# Reading a minibinder interface on a fimbrial adhesion domain

The target is a fimbrial-type adhesion domain-containing protein from Enterobacteriaceae. Its site consists mostly of beta strands, which offer backbone hydrogen bonds alongside hydrophobic and polar side chains.

Target sequence: MPDVRRSDLVRQGAGRYTGVTKEFNINLACGNMPRVTVKFNGDKMPGIASEDVLVNKLSGNDNIGIQLFYKNNAMKIGENIELLSAAADSENLKFNAYYYYKGGAVQSGPIKSQTEFTFTYE

Starting 90-residue minibinder: DEDEKYRYIANINLNPGGPIGRRFLRAEAYTEDLNGKRVRVKDMDVVPLRNEKGEVYRVIITVRPYKNEEERRKIRRVFIKLKLRFLAHL

The predicted pose of the binder on its target:
């Protein structure tokens, strides 16, 4: 993740921190033009009604997590999403990762969130 | 070329130009046949690309779940699983 100051998280307040993001692209290439869906899996941050925030797996800052976006929409954990109805020979899928701040005190320390993407080609 | 016809390729770019969180990417692939049986694909390559500092900035994943049209017709679905980690220090 890009660096962020604890003071900047607190200043913006509870919610998605919009001051920095980690962009990543997945470029898919397939000769058969399949339908492609994605399922985003991981451990959810407790108390988030939208179910779209990955929990911090390390101690010290359980009020900070990672929220993933596709096409400017937060991705719900555990939901299958159709990305492509008929994939071309080369498709570029753009994702953004954001810090999510739930409120409360922020300590110095490491953050680690984990996810598994399952791409299904049919 | 027939070899290209039977390949599934995933290229993962961590734009803008940053490393893949110091190698926190793992990949696996599976096929599902018409009866719902799932088998791990062994014929796959995961190739990390590194910058001059040794940091991974791209991973190329090539999966070859079948060798010919006969094998392809027996496969209902192909799954590619990508494990990612997001690291920070406050």
């Amino acid at each position: 993740m890009p660096d962020v100051r604890r003071s900047d998280l607190v200043r913006q307040g509870a919610g998605r921190y919009t001051g920095v993001t980690k962009e990543f692209n997945i470029n898919l290439a397939c000769g058969n033009m399949p339908r492609v869906t994605v399922k985003f899996n991981g451990d959810k941050m407790p108390g988030i009604a939208s179910e779209d925030v990955l929990v911090n797996k390390l101690s010290g800052n359980d009020n900070i997590g990672i929220q993933l976006f596709y096409k400017n929409n937060a991705m719900k954990i555990g939901e299958n999403i159709e990305l492509l109805s008929a994939a071309a020979d080369s498709e570029n899928l753009k994702f953004n990762a954001y810090y999510y701040y739930k409120g409360g005190a922020v300590q110095s320390g490491p953050i680690k969130s984990q996810t598994e993407f399952t791409f299904t080609y049919e | 070329d027939e070899d290209e016809k039977y390949r599934y390729i995933a290229n993962i770019n961590l734009n803008p130009g940053g490393p893949i969180g110091r190698r926190f990417l793992r990949a696996e692939a599976y096929t599902e046949d018409l009866n719902g049986k799932r088998v791990r694909v062994k014929d796959m390559d995961v190739v990390p690309l590194r910058n001059e500092k040794g940091e991974v900035y791209r991973v190329i994943i090539t999966v070859r779940p079948y060798k010919n049209e006969e094998e392809r017709r027996k496969i209902r679905r192909v799954f590619i699983k990508l494990k990612l980690r997001f690291l920070a220090h406050l």

The binder's first strand pairs with target N25 to A29, while its sixth runs antiparallel along target G109 to Y121. All structures and binding outcomes here come from computation, not experiment. Each variant carries replacements in the binder and is compared with the parent, the best design so far.

## 1. Y66M/R76I

Binder Y66, in a loop, hydrogen-bonds to target N32, and R76, on the sixth strand, grazes target Y121 and E122. What happens when both become hydrophobic?

Prediction: Affinity is about the same in silico, and the parent stays. Neither new side chain makes much contact. Binder K5 gains a backbone hydrogen bond to target N32, which may offset the one lost.

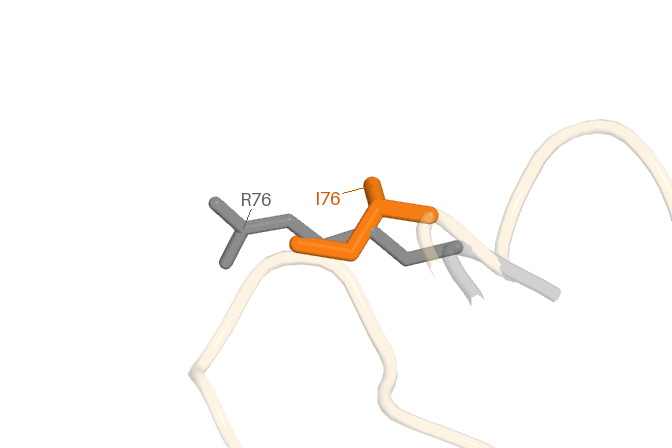
R76I, with the old side chain gray and the new one orange; target residues, blue in close-ups, are too distant to appear here. The close-ups each come from a single predicted structure, whose polar contacts are dashed; some don't hold up in repeat predictions, and the text doesn't count them.

## 2. I9S/G18Y

On the first strand, binder I9 pairs with and rests against target A29, while loop residue G18 scarcely reaches target K22. Does moving bulk from strand to loop matter?

Prediction: The variant ties with its parent in silico and is set aside. S9 keeps the backbone bond and Y18 leans on target K22. Backbone pairing seems to be the main job of position 9.

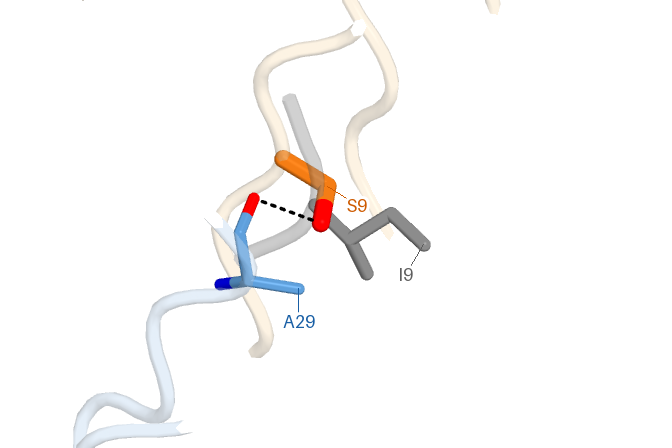
I9S beside target A29.

## 3. E4S/N11T

Binder E4, in the first helix, has no lasting target contact, whereas N11 pairs with and packs against target N27. What do serine and threonine do here?

Prediction: This variant outperforms the parent in silico and takes its place. T11 keeps the backbone bond, S4 stays clear of the target, and binder R85 gains packing against target K112. The contacts explain little. Threonine's preference for strands may help, but neither replacement is tested alone.

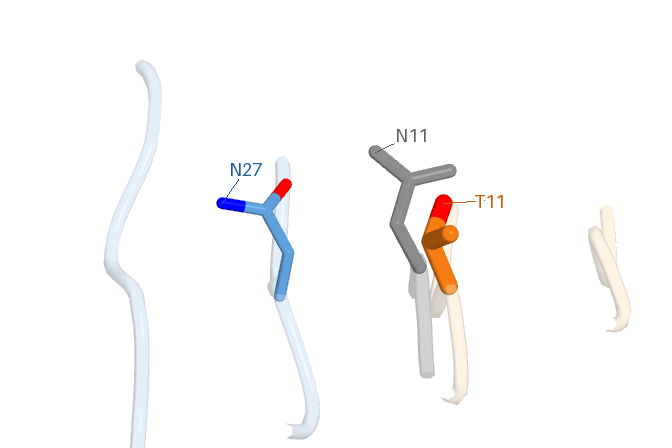
N11T beside target N27.

## 4. I20L/A88R

Binder loop residue I20 makes no steady contact, while A88, on the sixth strand, sits against target Y99 and I111. How do leucine and a long, charged arginine fare?

Prediction: Modelled affinity hardly moves, so the parent remains. R88 forms a salt bridge with target D3 but no longer packs against I111, and binder L90 loses target L9. These changes may cancel.

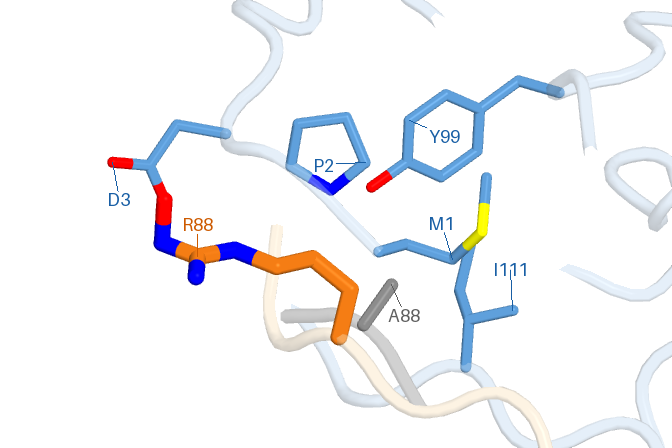
A88R among target M1, D3, Y99 and I111.

## 5. F79S/L90I

Binder F79 lies across target T118 and T120, and the terminal L90 touches target R6, L9 and I111. What follows from removing the ring and reshaping the terminus?

Prediction: The two designs are comparable in silico, and the parent is kept. S79 hydrogen-bonds to target T120, while I90 contacts target V4, R6, I64 and I111. The threonines apparently accept a polar neighbour, and the terminus stays hydrophobic.

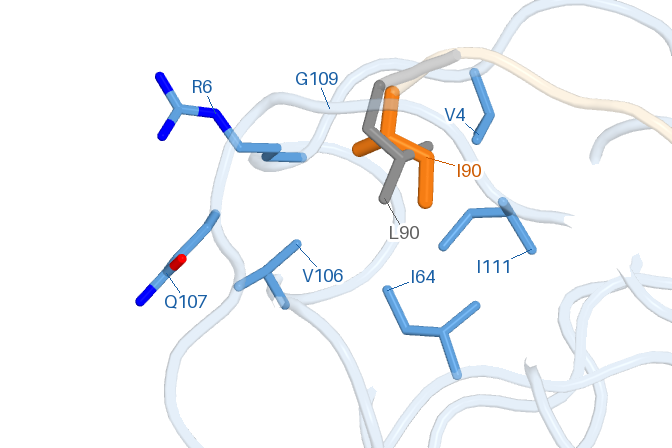
L90I among target V4, R6, I64 and I111.

## 6. I80Y/L84R

Binder I80 and L84, on one face of the sixth strand, pack against target Y121 and F117 respectively. What do a larger ring and a positive charge do on this face?

Prediction: Computed affinity is far lower, and the variant is dropped. No reliable pose emerges, so new contacts cannot be read. Arginine may bury a charge among hydrophobic groups, or tyrosine may crowd its neighbours, but their effects cannot be separated.

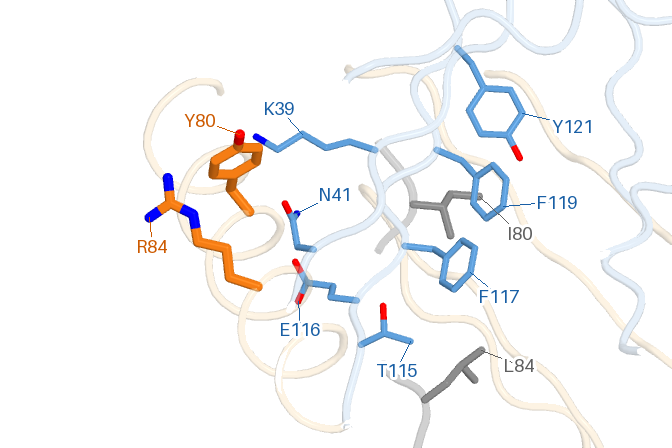
I80Y/L84R laid onto the parent's pose, near target T115, F117, F119 and Y121.

## 7. I9N

Binder I9 now meets target A29 only through the backbone. Does a polar amide change anything?

Prediction: Expected affinity is essentially unchanged, and I9 stays. N9 makes the same backbone bond, as serine did, again suggesting that this side chain matters little.

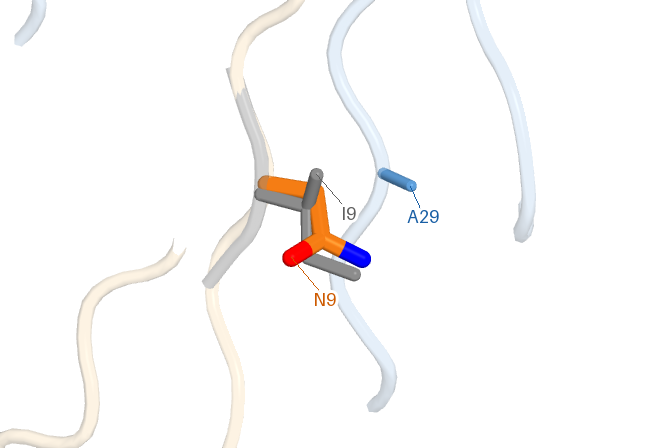
I9N beside target A29.

## 8. G17D

Binder G17 sits in a loop, just brushing target K22. What comes of adding a negative charge?

Prediction: Modelled affinity is higher, and G17D is carried forward. D17 forms a salt bridge with target K22, hydrogen-bonds to the backbone of target M1 and packs against both. The gain probably comes from polar contacts that glycine has no side chain to make.

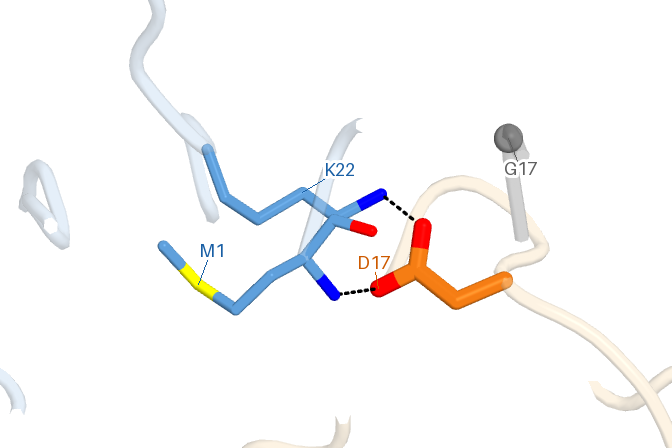
G17D with target M1 and K22, the old binder laid onto the new pose.

## 9. Y8A/I80M

Binder Y8, on the first strand, packs against target C30 and Y121 and hydrogen-bonds to N32. Binder I80 also touches target Y121. How does this cluster respond to alanine and methionine?

Prediction: The variant underperforms in silico and is discarded. A8 only grazes target A29, whereas M80 preserves isoleucine's contacts. Losing the tyrosine is the likelier cause, though the more flexible methionine may contribute.

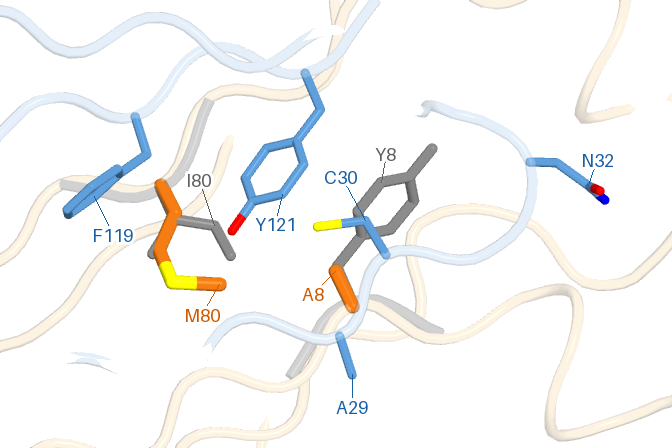
Y8A/I80M with target A29, C30, N32, F119 and Y121.

## 10. K83L/L87W

On the sixth strand, binder K83 skims target Q114 to E116, and L87 rests on target K112. What is the effect of more hydrophobic surface here?

Prediction: No clear difference appears in silico, so the parent stands. L83 packs against target E116, and W87 reaches target P110 as well as K112. These positions probably face outward, where extra packing earns little.

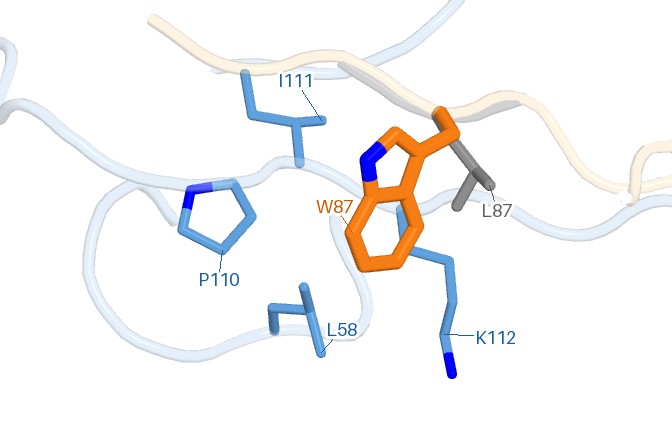
L87W near target L58, P110, I111 and K112.

## 11. N13S/L82D

Binder N13 pairs with target N25, while L82 pairs with target F117 and packs against I26 and F119. What happens with serine and aspartate in their places?

Prediction: The variant underperforms by a wide margin in silico and is not kept. The pose changes, with S13 pairing to target N27 and D82 to target F119, each two residues along. A carboxylate avoiding a hydrophobic patch could explain the slip, although N13S may share responsibility.

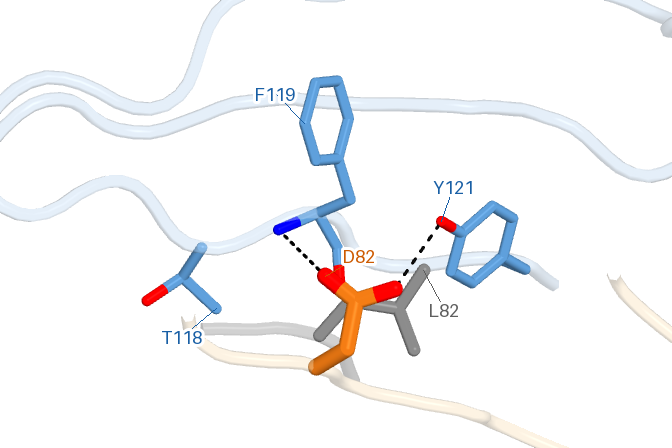
L82D with target T118, F119 and Y121, the old binder laid onto the new pose.

## 12. A10Q

Binder A10, on the first strand, lightly touches target N27 and L28. Does a longer reach make a difference?

Prediction: Computed affinity stays level, and the parent keeps A10. Q10 packs against target L28, F119 and Y121 and hydrogen-bonds to that tyrosine. The cost of burying an amide may offset these contacts.

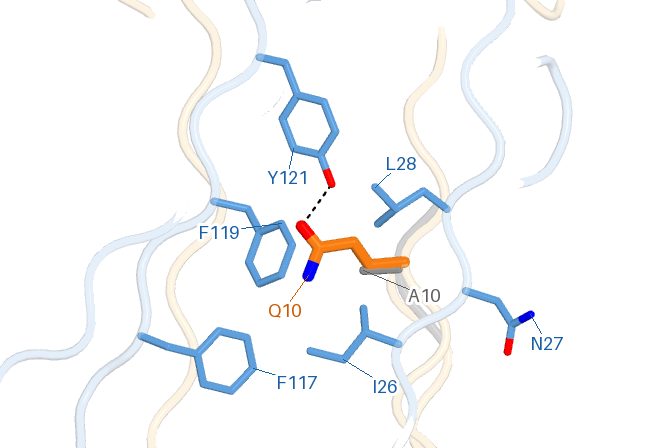
A10Q among target L28, F119 and Y121.

## 13. K81T

Binder K81 stretches over target E116 and T118. How does a short, strand-favoring threonine compare?

Prediction: Expected affinity is lower, so K81 stays. T81 still touches target E116 and hydrogen-bonds to T118, while binder N13 loses its packing against target N25. Removing a positive charge near the glutamate plausibly costs more than the new bond returns.

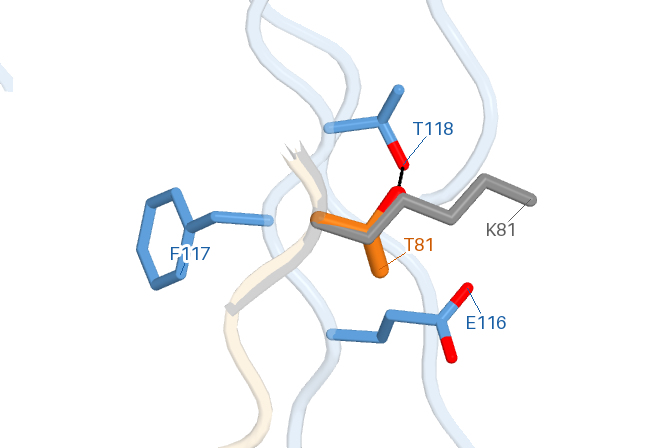
K81T opposite target E116, F117 and T118.

## 14. K83Y

Binder K83 makes only glancing contact with target Q114, T115 and E116. What does an aromatic ring do there?

Prediction: The variant matches the parent in silico and is not adopted. Y83 packs against and hydrogen-bonds to target E116, and binder K81 trades packing for a salt bridge to that glutamate. As with leucine, closer contact at this apparently exposed position seems to count for little.

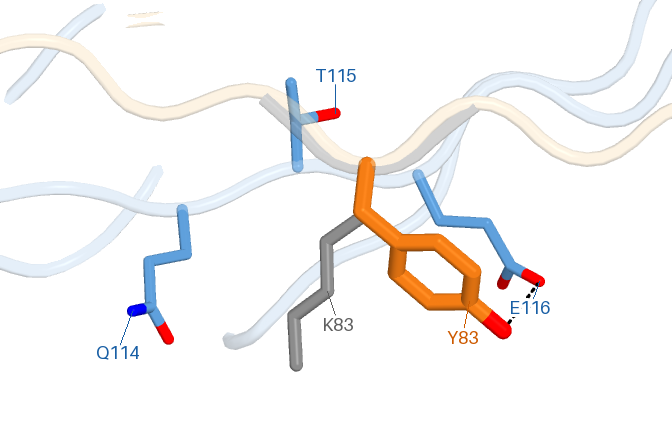
K83Y opposite target Q114, T115 and E116.

## 15. R22V/L82F

Binder R22, on the second strand, has no persistent target contact, and L82 lies against target I26 and F119. How do valine and phenylalanine fare?

Prediction: The pair outperforms the parent in silico, and both replacements are carried forward. F82 packs against target F117 as well as I26 and F119. Binder V22 and N15 now touch target K22, while binder D17 exchanges its salt bridge to that lysine for a backbone hydrogen bond. Fuller aromatic packing is a plausible cause, but R22V and the altered loop contacts may also contribute.

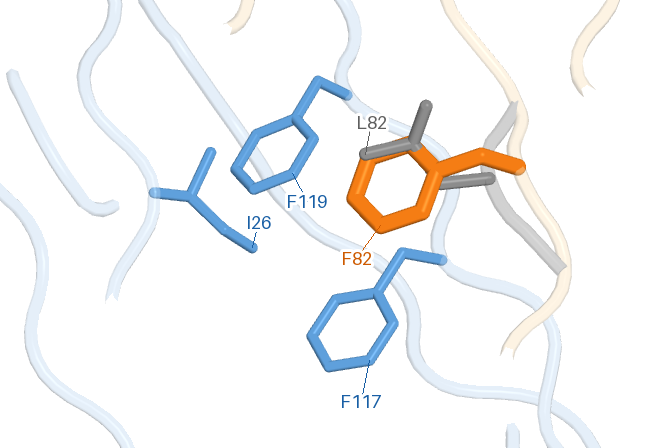
L82F among target I26, F117 and F119.

## 16. L14M/R72K

Binder loop residue L14 brushes target K22 and F24, and R72, in the second helix, barely reaches target N32. Do these conservative replacements register?

Prediction: Modelled affinity is much the same, leaving the parent in place. M14 is as loosely engaged as leucine. K72 hydrogen-bonds to target N32, perhaps too peripherally to matter.

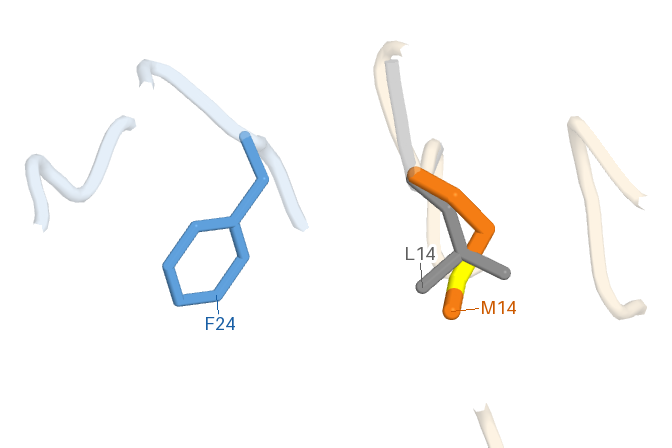
L14M near target F24.

## 17. K83R

In this parent, binder K83 packs against target E116. Does it matter which side chain carries the positive charge?

Prediction: The result is a tie in silico, and K83 stays. R83 forms a salt bridge with target E116 as binder K81 loses its own, so one bridge appears to substitute for the other.

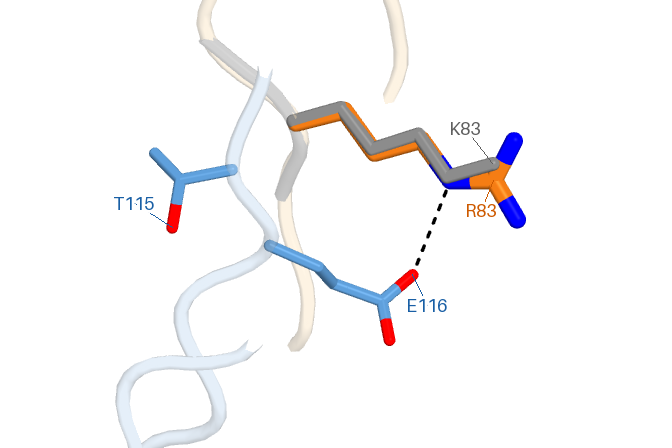
K83R opposite target T115 and E116.

## The best design and what the target wants

Variant 15 is the overall best. It carries E4S/N11T/G17D/R22V/L82F, and its predicted affinity is far higher than the starting design's, with a confidently modelled interface.

Final sequence: DEDSKYRYIATINLNPDGPIGVRFLRAEAYTEDLNGKRVRVKDMDVVPLRNEKGEVYRVIITVRPYKNEEERRKIRRVFIKFKLRFLAHL

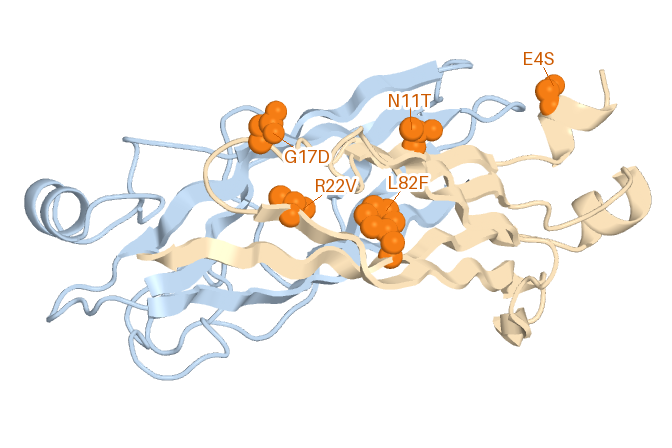
The final complex, with the target pale blue, the binder pale orange and side chains that differ from the start as orange spheres.

The predictions favor a binder that pairs its first and sixth strands with the target and turns a hydrophobic face into the site. Binder I80, F82 and L84 cover target Y121, F119 and F117, with aromatic Y8 packing at one end. Further along, binder F86, never varied, contacts target F24, L54, I66 and L68, and position 90 accepts leucine or isoleucine.

Around that core, the predictions favor lysine at binder position 81, near target E116, and aspartate at 17, near target K22, although the latter's salt bridge does not persist. Threonine at 11, valine at 22 and phenylalanine at 82 belong to favored pairs, so their individual worth is uncertain. Binder positions 9, 79, 83 and 87 appear tolerant, and added contacts alone do not ensure higher predicted affinity.

The changes to avoid are those found in the disfavored variants: shrinking binder Y8, exchanging K81 for threonine and, above all, placing a charge at position 82 or 84, though each of those charges was tried alongside another replacement.